# Designing a minibinder against a MarR family regulator

The target is a MarR family transcriptional regulator from Bacillales.

Target sequence: MHPNQSEFFHSINQFTRHFSKVLNESLVPLGLYAAQWTIIYRLKIGGPSTQKEISSYLGVEAPTMTRTLARLEKSGWITRTAGKDKREKLISLTDAAIQEYDNWLAAVRSSESNVLQNITEEEISTMITIMAKMRENMVPGT

Starting binder sequence: SPAAQALLQQLRDAPNEYGGPPLEGLYQEQQKEYDEYAEKHKDDDDADEKAAEFARNLLDEMRFMI

Backbone model:
């Protein structure tokens, strides 16, 4: 048992909540909620995707993803096109979202840089490794 | 329906507990969507159940956005 176990998990929860608030304060004036940014980023890097692929990547239940994507579409940030598979449409960024992308990215990077003040590359790399191990521990055994 | 109203109260409170002003706009959009949905289905046999399910889906969306 780790002596600081409760404090560690409390700190993770508090950080996640506070960082989400910081991101929303920066992004909402630009027309985007922080949770929507994760979808925008994935579409920019990974290209057009089905709702199922986006839901699986983010670990979000289908009804919530359906609502979130509908809100993004209403805002003019995504569009749906018929793919070759008529069962599912491809979700893509609109031209408006592509034009705004650098503004959103700059706001996110500014917030991240502020949070990472006095944090070394080695500390970041160590944290990435630790988080990966913890994710592996939450995978149901086979 | 009492179940839907309880969920709507949680929805109203969620932005203030952790996010404050940035998510107020999302709440206002969701309240409008609920009102439209509840009016559309008010005469259905399962109107109360549909309203509660819709309110639960809105709360789940807000929690994802937070």
């Amino acid at each position: 048992m780790h002596p600081n176990q409760s404090e560690f998990f409390h700190s993770i929860n508090q950080f996640t909540r506070h960082f989400s608030k910081v991101l929303n304060e920066s992004l909402v004036p630009l027309g985007l909620y922080a949770a929507q940014w994760t979808i925008i980023y994935r579409l920019k890097i990974g290209g057009p995707s089905t709702q199922k692929e986006i839901s699986s990547y983010l670990g979000v239940e289908a009804p919530t993803m359906t609502r979130t994507l509908a809100r993004l579409e209403k805002s003019g940030w995504i569009t749906r096109t018929a793919g070759k598979d008529k069962r599912e449409k491809l979700i893509s960024l609109t031209d408006a979202a592509i034009q705004e992308y650098d503004n959103w990215l700059a706001a996110v990077r500014s917030s991240e840089s502020n949070v990472l003040q006095n944090i070394t590359e080695e500390e970041i790399s160590t944290m990435i490794t630790i988080m990966a191990k913890m994710r592996e521990n939450m995978v149901p055994g086979t | 329906s009492p179940a839907a109203q309880a969920l709507l109260q949680q929805l109203r409170d969620a932005p203030n507990e952790y996010g404050g002003p940035p998510l107020e706009g999302l709440y206002q959009e969701q309240q409008k969507e609920y009102d439209e949905y509840a009016e559309k289905h008010k005469d259905d046999d399962d109107a109360d159940e549909k309203a509660a399910e819709f309110a639960r889906n809105l709360l789940d969306e807000m929690r994802f956005m937070i």

Every structure and every effect on binding described here is a computational prediction, not a measurement.

## The nonpolar contacts of helices 2 and 3

Design 1 makes the replacements L23F+Q30L, and predicted binding is improved. Both lie in binder helix 2. Leu23 rests against target Tyr33, whereas the larger Phe23 reaches target Asn24 as well. Position 30 remains peripheral, and binder Leu58 loses its packing against target Arg67. The broader aromatic surface is a plausible source of the gain, although neither replacement is tested alone. This design becomes the baseline.

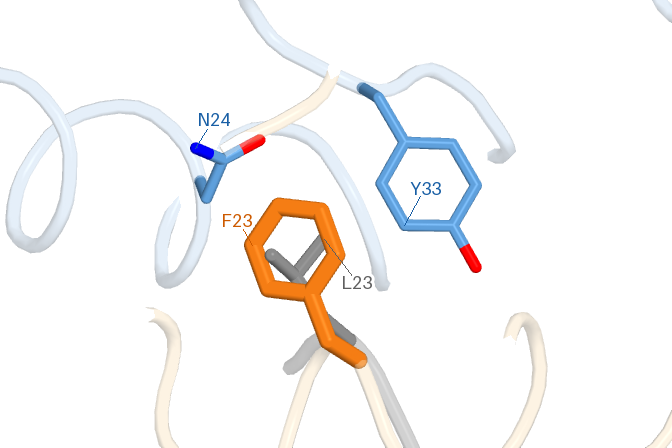
L23F beside target Asn24 and Tyr33, with the old side chain in gray, the new one in orange and target residues in blue. Throughout, dashed lines are the polar contacts of just the one model drawn; the text follows the consensus of the predictions, so the two can differ.

In design 2, D60Y+F64Y, predicted binding is reduced. On binder helix 3, position 60 only grazes target Thr64 as either residue, and Tyr64 meets the same target patch as Phe64: Ala35, Val60, Thr64 and Thr68. A hydroxyl may be costly to bury among these methyl groups, but the contacts themselves do not explain the loss. The baseline stands.

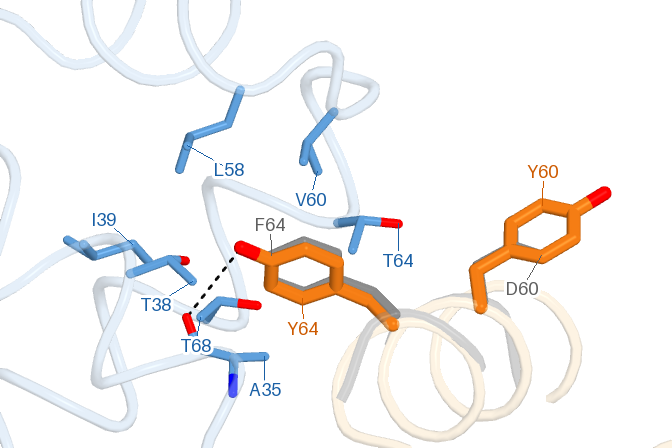
D60Y+F64Y, with target residues including Ala35, Val60, Thr64 and Thr68.

## The target's arginines and the edges of the site

Design 3 combines P22F+E29A+E61Q, and predicted binding is greatly reduced. Binder Phe22 lies against target Glu25 and Val28, as the proline does. Ala29, however, gives up a salt bridge to target Arg71, and Gln61 trades salt bridges with target Arg67 and Arg71 for hydrogen bonds to Arg67. The lost charge pairing probably outweighs these bonds and the new links from binder Glu17 and Tyr18 to target Arg17. Nothing is kept.

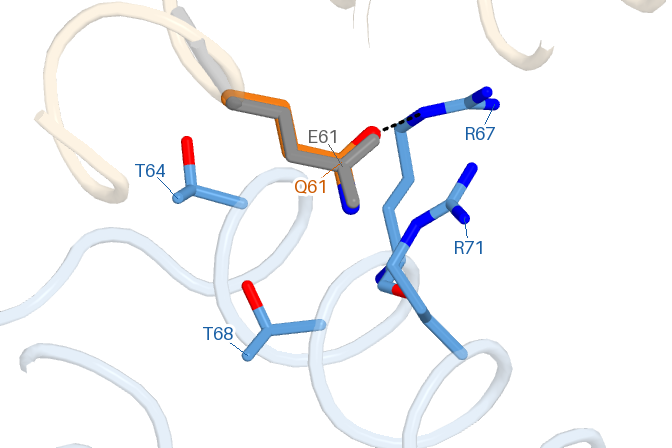
E61Q among target Thr64, Arg67, Thr68 and Arg71.

With P22N+I66L, design 4, predicted binding is improved. Binder Asn22 keeps the contact with target Val28 but drops the one with Glu25. At the binder's C terminus, Leu66 makes the same backbone hydrogen bond to target Ser20 as Ile66. These contacts offer no clear reason for the gain. Both replacements enter the baseline.

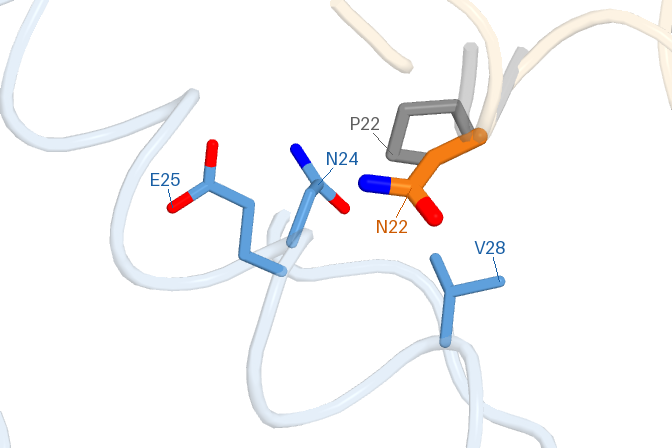
P22N beside target Asn24, Glu25 and Val28.

Design 5 carries E61Q+M65I, and its predicted binding is sharply reduced. In the baseline, binder Glu61 pairs with target Arg67 and Arg71, while binder Met65 lies against target Tyr33 and Gln36. The variant cannot be placed reliably on the target, so its contacts are unknown. Either the missing charge or the stiffer, β-branched isoleucine could be responsible, and both are dropped.

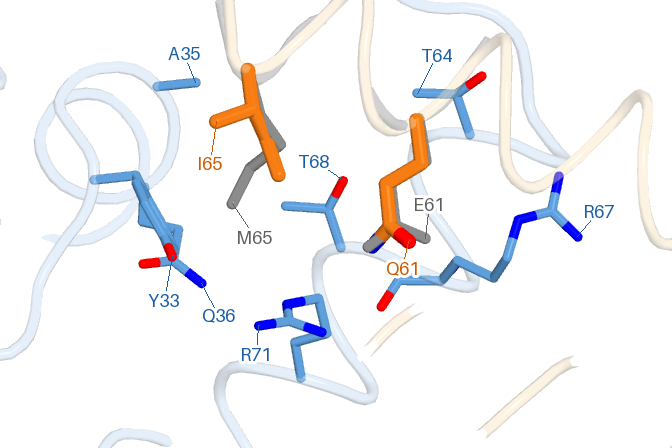
E61Q+M65I, with target residues including Tyr33, Gln36, Arg67 and Arg71.

Y18R+Q31K, design 6, leaves predicted binding essentially unchanged. Tyr18 in binder helix 1 leans on target Arg17, and Arg18 instead puts a like charge nearby. Binder position 31 has no consistent partner before or after. Water may screen the repulsion between the arginines. The baseline stays as it is.

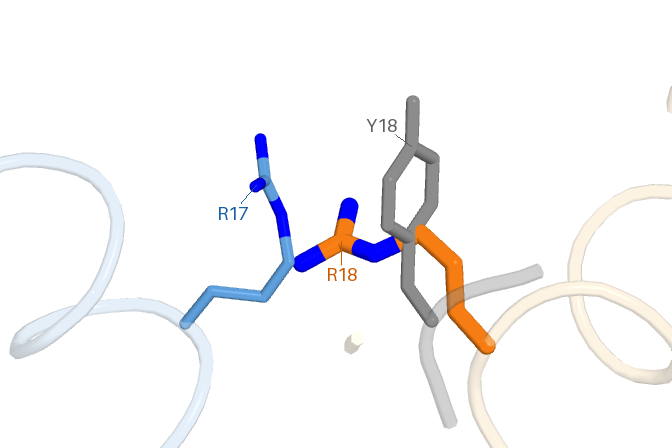
Y18R next to target Arg17.

For design 7, E33G+E61S, predicted binding is greatly reduced. Each of these binder glutamates forms salt bridges with both target Arg67 and Arg71, and without them no dependable complex emerges. Lost charge complementarity is a likely cause, though glycine may also loosen helix 2. The design is set aside.

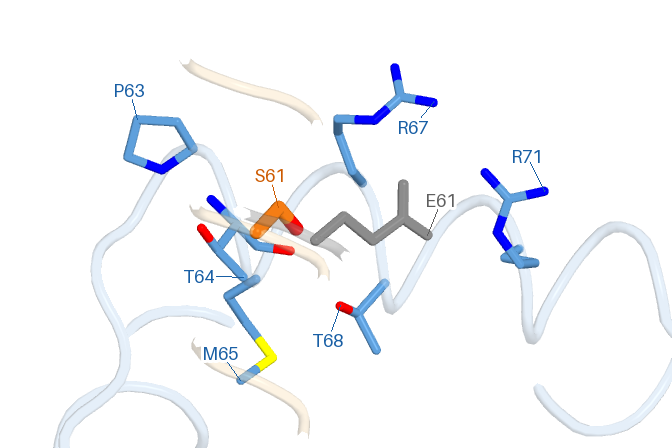
E61S laid onto the baseline's pose, near target Pro63, Thr64, Arg67 and Arg71.

Design 8 introduces P15F+Y18R+N22P, and predicted binding is improved. Binder position 15, in helix 1, makes no lasting contact as either residue. Arg18 now rests against target Arg17 despite their like charges, and the restored Pro22 touches target Val28 as Asn22 does. The contacts do not account for the gain. Removing a proline might steady helix 1, but that replacement is not isolated. All three join the baseline.

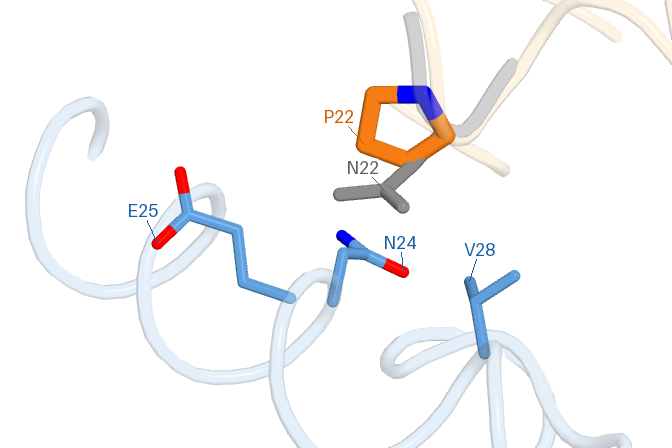
N22P beside target Asn24, Glu25 and Val28.

## The surface from target Tyr33 to Arg67

In design 9, F23A+L58R, predicted binding is strongly reduced. Binder Ala23 loses target Asn24 and only brushes Tyr33. Binder Arg58 brings positive charge close to target Arg67 and Arg71, and the salt bridge from binder Glu33 to Arg67 disappears. New contacts from binder Glu17 to target Lys21 and from binder Asn57 to target Arg67 do not compensate. Lost packing and repulsion may both contribute, and the baseline holds.

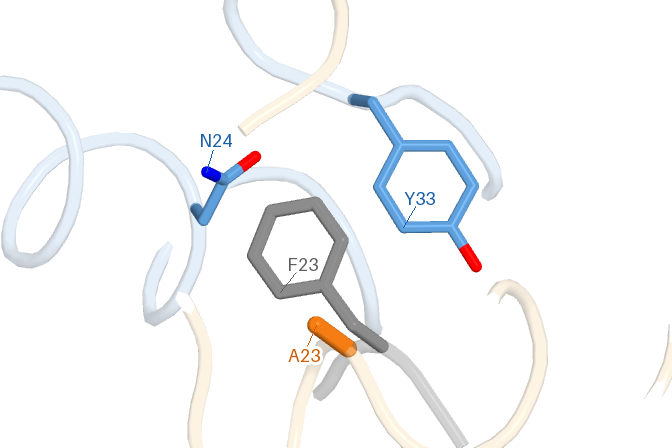
F23A opposite target Asn24 and Tyr33.

Design 10, F23V+L26V, shows greatly reduced predicted binding. Binder Val23 still meets target Asn24 and Tyr33. Val26 also touches Tyr33, but lacks the backbone hydrogen bond that Leu26 makes to it and no longer reaches target Arg71. Valine is shorter than either original residue and less favorable in a helix, so the pair probably fits this surface less closely. Neither is retained.

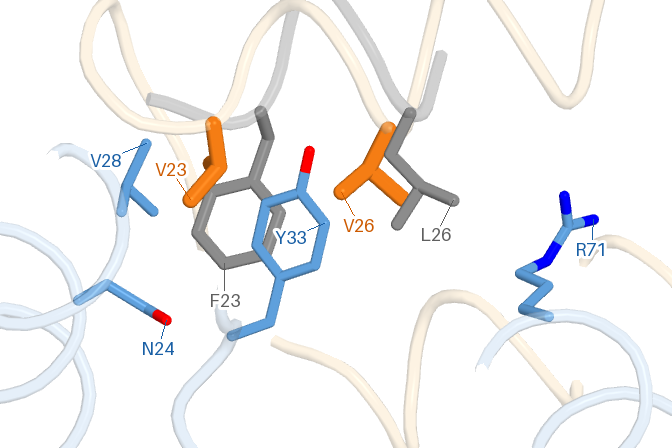
F23V+L26V with target Asn24, Val28, Tyr33 and Arg71.

With L30Q+L58A, design 11, predicted binding is reduced. Before and after, binder position 30 only skims target Arg67 and Arg71, and position 58 skims Arg67. Binder Phe54 even gains a contact with that arginine, so the contacts leave the loss unexplained. The two leucines, which remain in the baseline, may help support the binder's own helices.

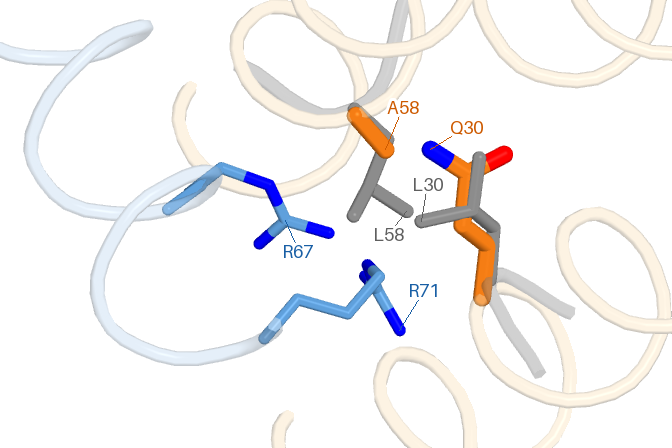
L30Q+L58A near target Arg67 and Arg71.

## The patch around target Ala35 and its neighbors

Design 12 makes F64A+L66E, and predicted binding is sharply reduced. Where binder Phe64 covers target Ala35, Val60, Thr64 and Thr68, alanine scarcely reaches Ala35 and Thr64. Binder Glu66 loses the backbone hydrogen bond to target Ser20 and makes only glancing contacts. An uncovered nonpolar patch and a looser terminus could each be costly. Both replacements are discarded.

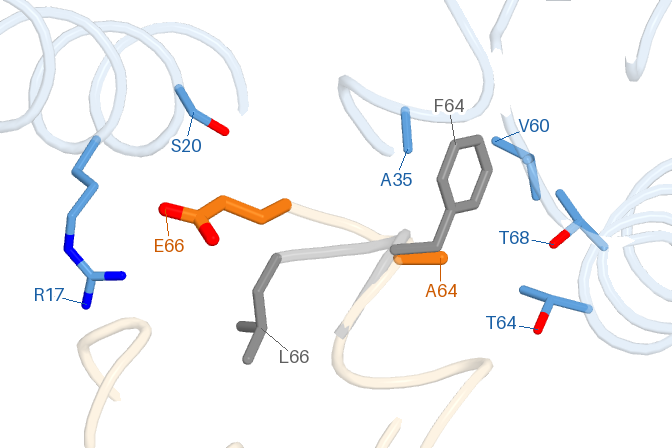
F64A+L66E with target Arg17, Ser20, Ala35, Val60, Thr64 and Thr68.

For F64I+M65K, design 13, predicted binding is greatly reduced. The replacements remove the ring that covers the target's Ala35 patch and put a charge where methionine meets target Tyr33 and Gln36. No trustworthy placement is found, so disrupted nonpolar packing is an inference from the old contacts alone. The baseline is kept.

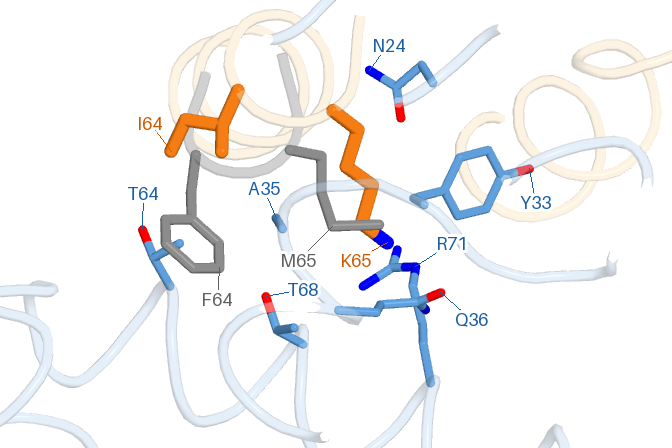
F64I+M65K, with target residues including Tyr33, Ala35, Gln36 and Thr64.

Design 14 combines G25L+E33K+E61G, and predicted binding is strongly reduced. In the baseline, binder Gly25 lies just within reach of target Tyr33, while Glu33 and Glu61 pair with target Arg67 and Arg71. The variant's position on the target is uncertain. Reversing one charge and removing the other probably undoes the attraction to the arginines, and Leu25 might add crowding. None is carried forward.

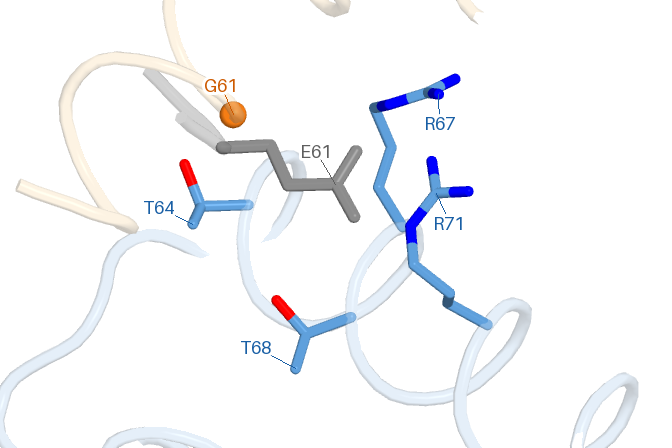
E61G laid onto the baseline's pose, with target Thr64, Arg67, Thr68 and Arg71.

In design 15, E29K+F64Y, predicted binding is greatly reduced. Binder Lys29 loses the salt bridge to target Arg71. Tyr64 retains the ring's packing partners and adds a hydrogen bond to the backbone of target Ala35. The milder loss in design 2, which shares F64Y, suggests a cost from the charge reversal, although the designs differ elsewhere too. The baseline stands.

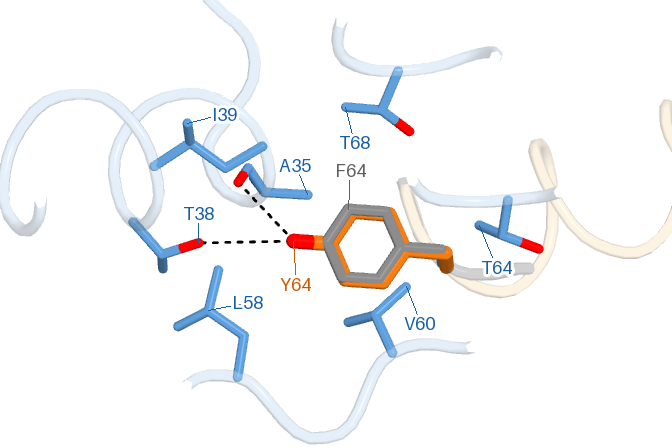
F64Y among target residues including Ala35, Val60, Thr64 and Thr68.

P22M+L26Q+F64W, design 16, gives reduced predicted binding. Binder Met22 extends beyond target Val28 to Asn24 and Glu25, and binder Glu61 gains packing against target Arg71. Gln26 also touches Arg71 but loses both the packing and the hydrogen bond to target Tyr33. Trp64 reaches target Leu58 while leaving Thr68. The loss at Tyr33 or the altered ring fit may outweigh the added contacts, and the design is not adopted.

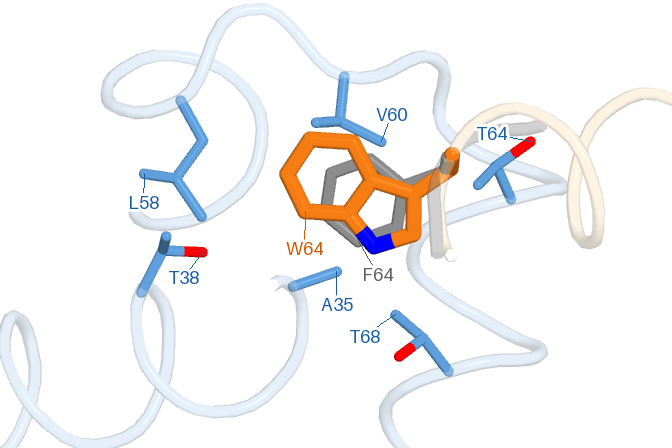
F64W with target Ala35, Thr38, Leu58, Val60, Thr64 and Thr68.

## The interface as a whole

The best design overall is design 8, which differs from the start by P15F+Y18R+L23F+Q30L+I66L. Its predicted binding is greatly improved over the starting binder's, and its interface is modelled with confidence.

Final binder sequence: SPAAQALLQQLRDAFNERGGPPFEGLYQELQKEYDEYAEKHKDDDDADEKAAEFARNLLDEMRFML

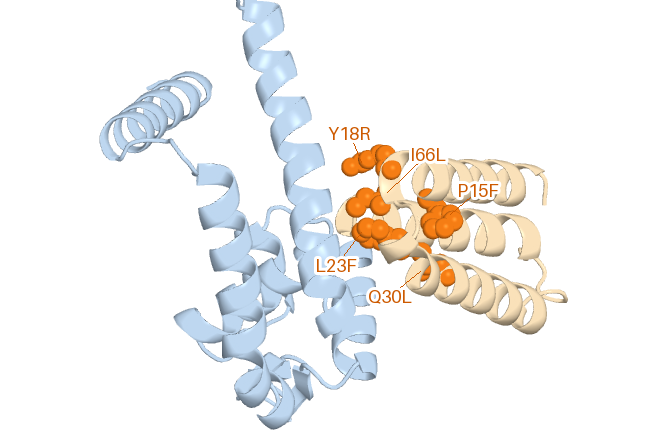
The final complex, with the target in pale blue, the binder in pale orange and side chains that differ from the start as orange spheres.

The predictions favor a binder that offers negative charge to target Arg67 and Arg71, here through Glu29, Glu33 and Glu61. They also favor substantial nonpolar side chains around target Tyr33, namely binder Phe23, Leu26 and Met65, and a phenylalanine at position 64 over target Ala35, Val60, Thr64 and Thr68. At the edges, binder Leu66 preserves a backbone hydrogen bond to target Ser20, leucines at 30 and 58 appear useful, and positions 18 and 22 accept more than one kind of residue.

The predictions disfavor neutralizing or reversing the acidic cluster, adding positive charge beside the target's arginine pair, and making the central nonpolar residues smaller or more polar. Designs with tyrosine or tryptophan at binder position 64 also fall short. Because every design changes several residues together, these preferences are better supported for the groups than for any single position.